The starting design is an 81-residue minibinder set against a bacterial HIT family protein.

Target sequence: MDMKDHSKECIFCALQHSPHMVRENATCYAIRDKYAVTEGHLLIIPKRHTEDYFSLTQAEKRDADALLRELRDELASADASISGFNVGVNCGEDAGQTIFHAHIHLIPRRKGDTPDPRGGVRGVIPHRMAYPSPPLTKNTVI

Starting design: MEFLSIEEIAEEVKEEAKELGLNGPKDGLIIAEKFLERMVKNGIKLSEEQVLFFLSYQFDDFEDFEEEFKELYKEVIEENQ

Co-folded model of the target and the binder:
């Protein structure tokens, strides 16, 4: 179905040339998310127009992983308040994808940025994020 | 006739905005209208949300006009359909 060249109208194809791009390597680039969930929220995006994470080549996956690790370390080094990260993708409209060009979210997390962070990515279904803590094993030896 | 990409449209709109002295926060809707008109002229089909997202990278504080932009998008896109 994708016989049409969509690169002319693809936002993430265009943004790789934006002055707001913060980093790139051979097949991927990173840019700040304009609708950041937290301060420092980045998007890691393949330069090639492809629909979602599952369509990435092996080279693109390696390059995206390299950017994720580099930018995680840079963010944590520049801001000591960062104490964790979420990494995630939305694949398909019903999972919340609105731009059909693969992009990976790197979201810095800080103590107190949510009342109870347990559940993490389970929060994609907000009323199902929380769960009982796993039972502590019965190990009361001292 | 050569159709422009959204990136080329953005550059044309930036150049026109500079020529017309459009650089304040209140000029965002004027700039958005110029972008939408060129988008239609060049056969670019982007949703309201996608245009707003893209323009937020092109022009500072653009997101402040979300409600007015929604009406503008509807007027320009419907008028040219």
């Amino acid at each position: 179905m994708d016989m049409k060249d969509h690169s002319k109208e693809c936002i993430f194809c265009a943004l790789q040339h934006s002055p707001h791009m913060v980093r790139e390597n051979a097949t991927c680039y990173a840019i700040r998310d304009k609708y950041a969930v937290t301060e420092g929220h980045l998007l890691i995006i393949p330069k090639r127009h492809t629909e979602d994470y599952f369509s990435l080549t092996q080279a693109e996956k390696r390059d995206a992983d390299a950017l994720l690790r580099e930018l995680r370390d840079e963010l944590a080094s520049a801001d000591a308040s960062i104490s964790g990260f979420n990494v995630g993708v939305n694949c398909g409209e019903d999972a919340g994808q609105t731009i059909f060009h693969a992009h990976i979210h790197l979201i810095p997390r800080r103590k107190g940025d949510t009342p109870d962070p347990r559940g993490g990515v389970r929060g994609v279904i907000p009323h199902r994020m929380a769960y009982p803590s796993p039972p502590l094993t019965k190990n009361t030896v001292i | 006739m050569e159709f422009l990409s959204i990136e080329e449209i953005a550059e044309e709109v930036k150049e026109e905005a500079k020529e017309l002295g459009l650089n304040g926060p209140k000029d965002g809707l004027i700039i958005a209208e110029k972008f939408l008109e060129r988008m239609v002229k060049n056969g670019i089909k982007l949703s309201e949300e996608q245009v707003l997202f893209f323009l937020s990278y092109q022009f500072d504080d653009f997101e402040d006009f979300e409600e007015e932009f929604k009406e503008l998008y509807k007027e320009v896109i419907e008028e040219n359909q």

All structures and binding changes here are computed predictions, unconfirmed by measurement.

Binder helix 3 supplies most of the interface. Its F53 rests on target I11, F12, Y35 and I99, and its F54 on target I11, A14 and L15. Its Y57 lies against target L15, H20, I31 and K34 and hydrogen-bonds to the backbone of R32 and K34. On binder helix 1, I6 makes a backbone hydrogen bond with target K8 and contacts target E9, I11 and A14, while binder E7 hydrogen-bonds to target H17. The binder loop at 44–46 meets target E9.

## Step 1: I6M, E7V, Y57F

The model says these edits greatly weaken the interface. No reliable pose emerges, but F57 lacks the hydroxyl that probably bonds to the target backbone, and V7 cannot replace the side-chain bond to target H17.

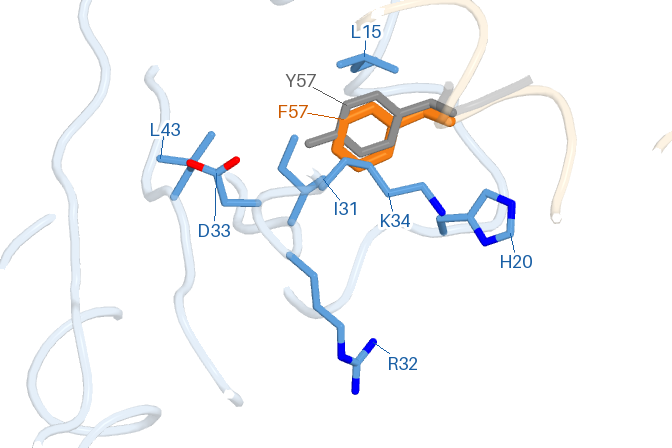
Y57F near target L15, H20, R32 and K34, with the old side chain gray, the new one orange and target residues blue. Each close-up shows one of several predicted models, with close polar atoms joined by dashes; only those that persist from model to model count as bonds in the text.

## Step 2: G43Y, I44K, F53R

The predicted call on this set is strongly unfavorable. Its placement is uncertain, though R53 plausibly brings a charge into the nonpolar patch around target I11, F12 and I99.

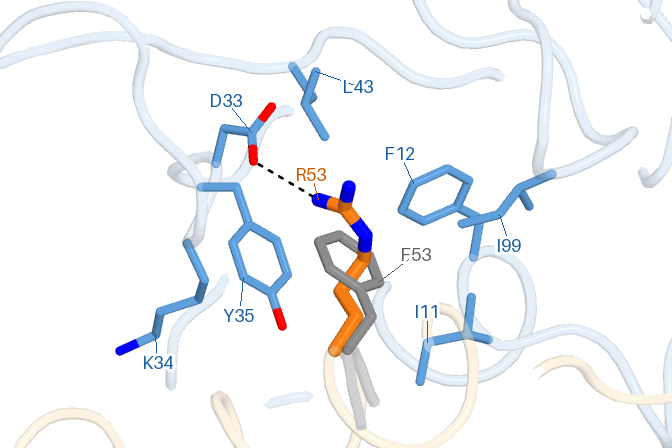
F53R among target I11, F12, Y35 and I99.

## Step 3: E7L, F53S, F54L

Make these edits and predicted binding drops sharply, with no dependable pose. Removing both rings likely leaves the hydrophobic surface around target I11, F12 and L15 poorly covered.

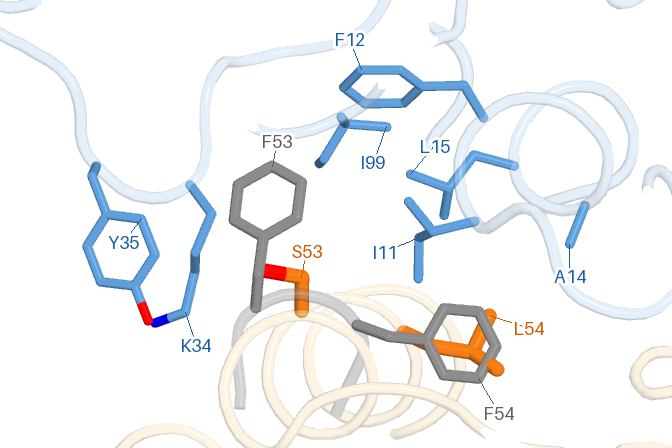
F53S and F54L beside target I11, F12, L15 and Y35.

## Step 4: F53W, Y57R

With this pair in place, modelled engagement is far worse than the incumbent's, and the pose is unresolved. Tryptophan may crowd its site, while arginine seems a poor substitute for a ring against target L15 and I31.

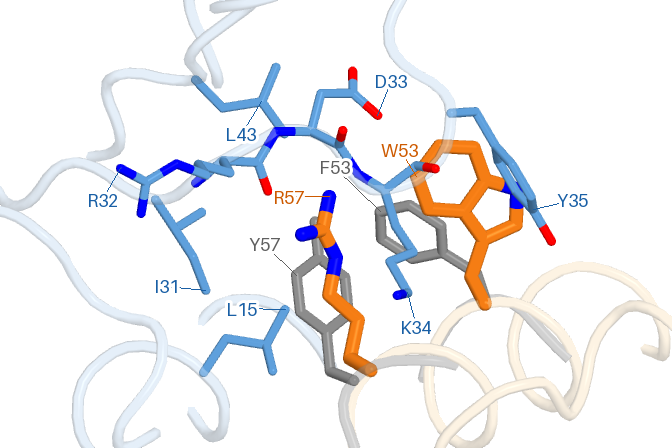
F53W and Y57R laid onto the earlier design's pose, near target L15, I31, K34 and Y35.

## Step 5: I6Y, E7L, I44S

Computed against the incumbent, the outcome is strongly negative. The new contacts cannot be trusted, but tyrosine may be too bulky beside target I11, and serine offers target E9 less packing surface.

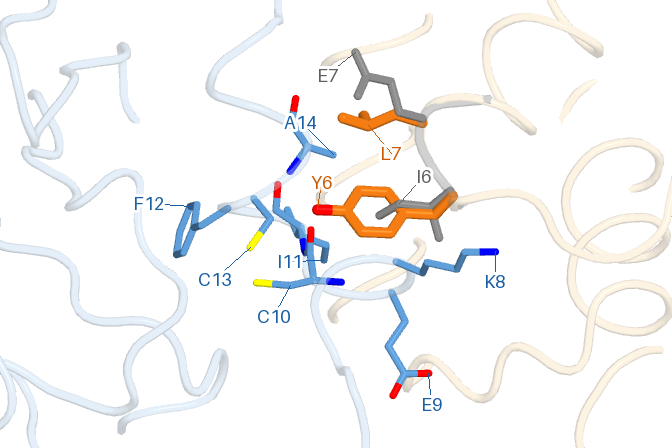
I6Y and E7L laid onto the earlier design's pose, near target K8, E9, I11 and A14.

## Step 6: E49D, F53L, F54L

The model has these edits weakening the interface severely. Binder L53 reaches only target K34 and Y35, giving up I11, F12 and I99, and binder L54 loses target A14. The hydrogen bonds from binder K45 to target E9 and binder Q50 to target T98 also go. Position 49 has no lasting contact either way, so the likelier cause is that leucines cover less than the rings do.

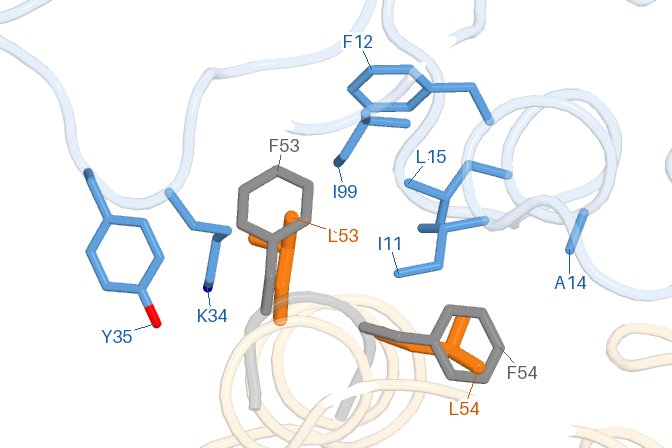
F53L and F54L with target I11, L15, K34 and Y35.

## Step 7: S5Y, E7S, L52Y

The computed verdict is heavily unfavorable. Binder Y5 adds contact with target S7 and binder Y52 settles on target Y35, while the new serine loses the bond to target H17. The contacts do not clearly explain so large a drop.

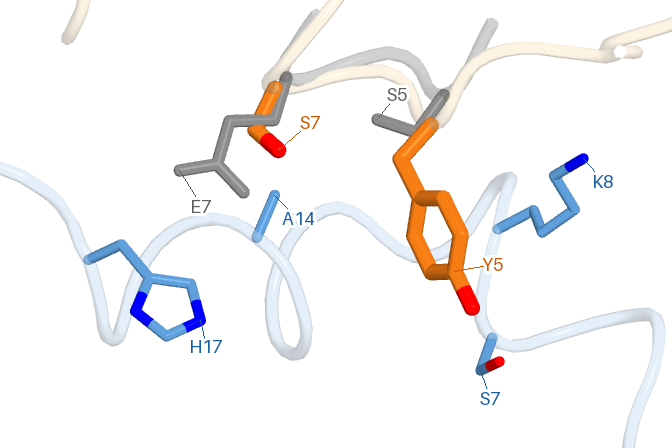
S5Y and E7S near target S7, K8, A14 and H17.

## Step 8: I6W, L52F, Y57W

With these edits, expected binding falls steeply, and the binder finds no convincing placement. Both tryptophans may be oversized, and W57 gives up the tyrosine hydroxyl near the target backbone.

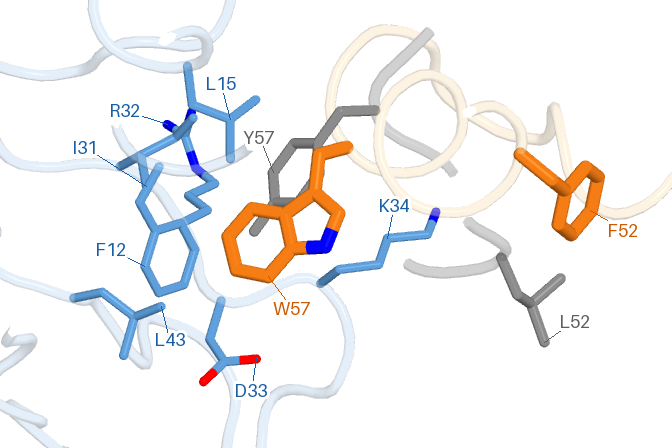
Y57W and L52F with target F12, L15, I31 and K34.

## Step 9: I6D, E7L, L46Y

This variant is predicted to engage the target far less well than the incumbent. Its pose is uncertain, but aspartate would replace nonpolar packing on target I11 with a negative charge near target E9.

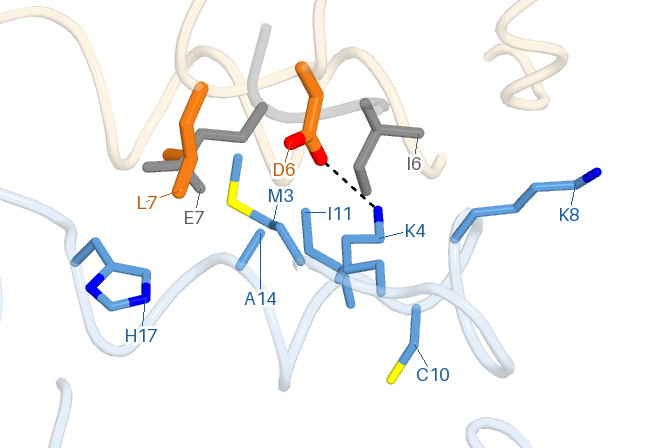
I6D and E7L near target K8, I11, A14 and H17.

## Step 10: I6L, F53Y, S56L

The computed outcome is positive for binding, and this design becomes the incumbent. Binder Y53 keeps a ring on target F12, Y35 and I99, trades I11 for K34, and gains a hydrogen bond to target D33. Binder L56 adds packing on target Y35 and a backbone bond to target K34. Binder L6 keeps the bond to target K8 but leaves A14, and binder K45 and L46 loosen from target E9. The hydroxyl and the larger nonpolar side chain at 56 plausibly outweigh those losses, though no edit is tested alone.

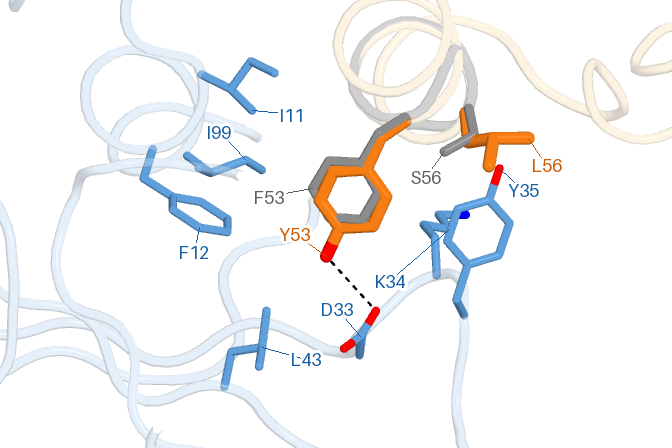
F53Y and S56L with target F12, D33, K34 and Y35.

## Step 11: L6E, E7Y

According to the model, this pair badly weakens the interface, leaving no credible pose. As with aspartate earlier, an acid at binder position 6 probably suits neither target E9 nor I11.

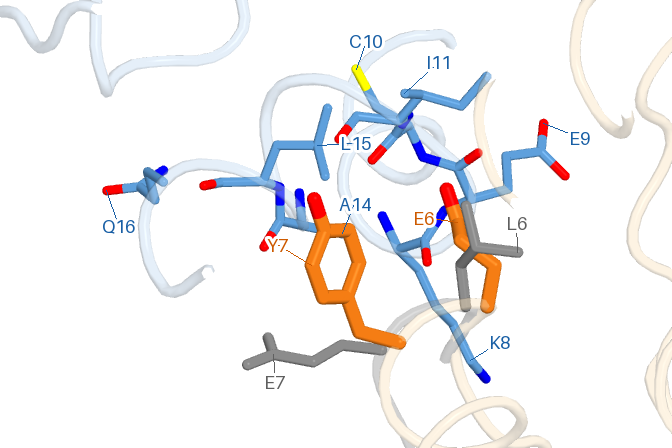
L6E and E7Y laid onto the earlier design's pose, near target E9, I11 and A14.

## Step 12: L6E, E7D, L56F

The prediction for this trio is strongly unfavorable, and its contacts are unresolved. L6E recurs with different partners, which adds to the suspicion against it without clearing the other edits.

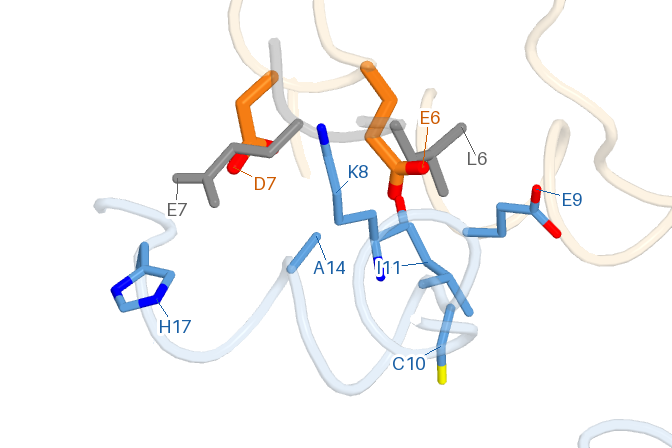
L6E and E7D beside target K8, E9, I11 and H17.

## Step 13: L6I, L46F, Q50M

Introduce these edits and modelled binding goes far down, without a settled pose. Isoleucine at 6 is accommodated in the starting design, so the others are likelier causes. Binder M50 lacks the amide that can bond to the backbone of target T98, and F46 may crowd the binder loop.

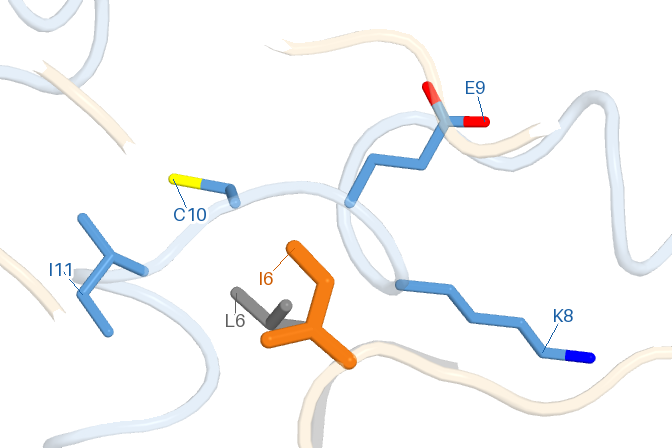
L6I beside target K8, E9, C10 and I11.

## Step 14: Q50S, Y53N, F54I

Predicted engagement with these edits is much poorer than the incumbent's. No pose is reliable, but the smaller side chains probably surrender aromatic packing and the reach to target T98.

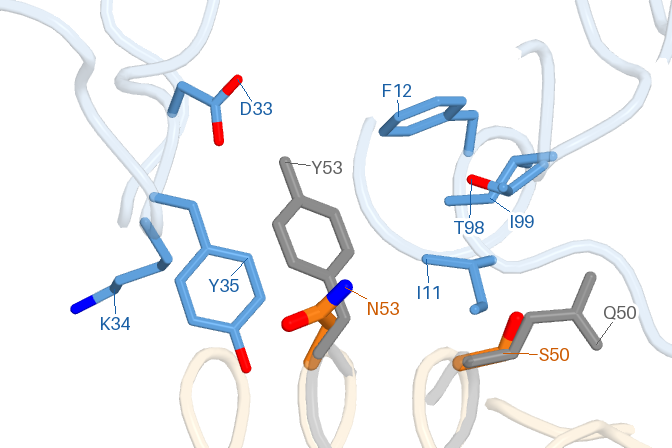
Y53N and Q50S laid onto the earlier design's pose, near target F12, D33, Y35 and T98.

## Step 15: I44M, E48A

Against the incumbent, the computed result is positive, and both edits carry forward. Binder M44 lies on target E9 as isoleucine does, binder K45 regains its backbone bond to that glutamate, and binder L56 loses its bond to target K34. Flexible methionine may seat the loop better, or A48, which has no stable target contact, may steady binder helix 3.

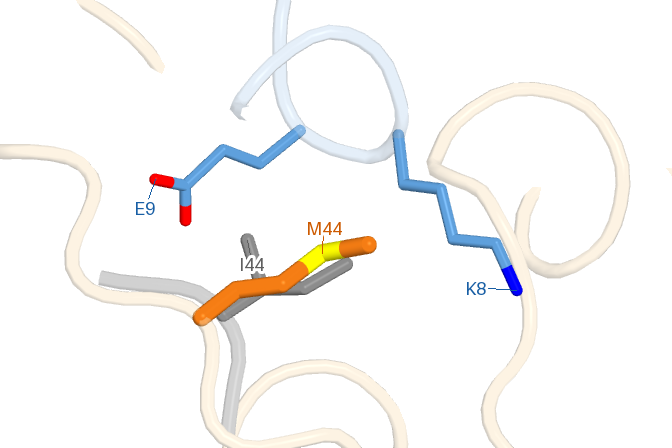
I44M next to target K8 and E9.

## Step 16: M44H, K45H, L56D

The model finds the interface much weaker with these edits. The histidines keep the loop on target E9, and H44 adds target K8. However, binder D56 loses target Y35, binder Y53 leaves target I99, and binder Q50 drops its bond to target T98. A short, charged side chain at 56 may unseat helix 3.

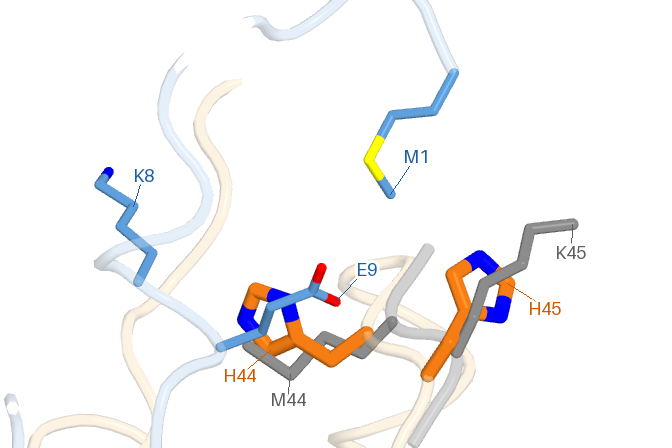
M44H and K45H near target M1, K8 and E9.

## Step 17: E7A, E37R, E66A

The predicted call is favorable, and all three edits are kept. Binder A7 still touches target A14 but gives up target H17, so that hydrogen bond appears dispensable. Binder positions 37 and 66 make no persistent target contact, and the contacts do not explain the gain. Reduced negative charge is one possibility.

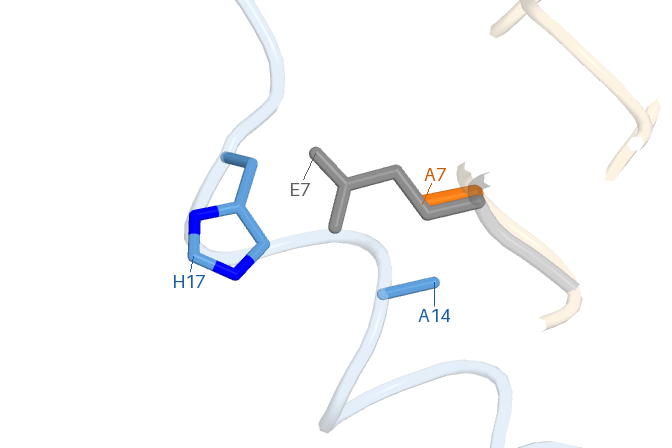
E7A beside target A14 and H17.

## What the target wants

The step 17 design is the best overall and is predicted to bind far better than the start. It carries I6L, E7A, E37R, I44M, E48A, F53Y, S56L and E66A.

Final design: MEFLSLAEIAEEVKEEAKELGLNGPKDGLIIAEKFLRRMVKNGMKLSAEQVLYFLLYQFDDFEDFAEEFKELYKEVIEENQ

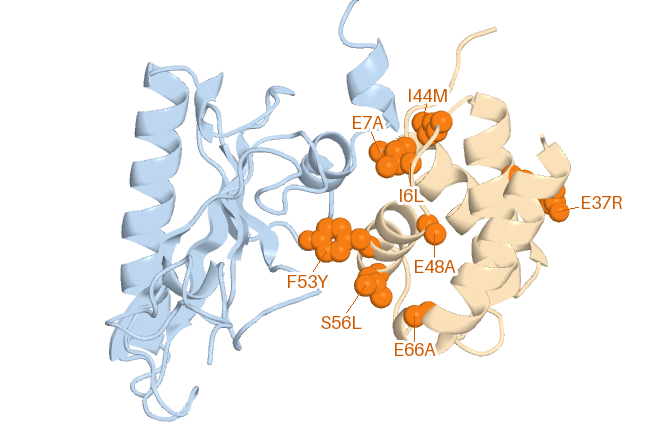
The final complex, with the target pale blue, the binder pale orange and side chains that differ from the start as orange spheres.

Because every step combines edits, preferences at single positions are inferences. The predictions favor an aromatic face on binder helix 3: tyrosine at 53 to cover target F12, Y35 and I99 and bond to D33, phenylalanine at 54 over target I11, A14 and L15, and tyrosine at 57 to reach the target backbone at R32 and K34. Around that face, they favor leucine at 56 against target K34 and Y35, and glutamine at 50 for the backbone of target T98.

Along target K8 to A14, they favor a medium aliphatic side chain at binder position 6, accept alanine at 7 and methionine at 44, and retain backbone bonds from binder F3, L6 and K45. They disfavor acids or large rings at 6, an acid at 56, smaller nonaromatic residues at 53 and 54, arginine or tryptophan at 53, and replacing the tyrosine at 57.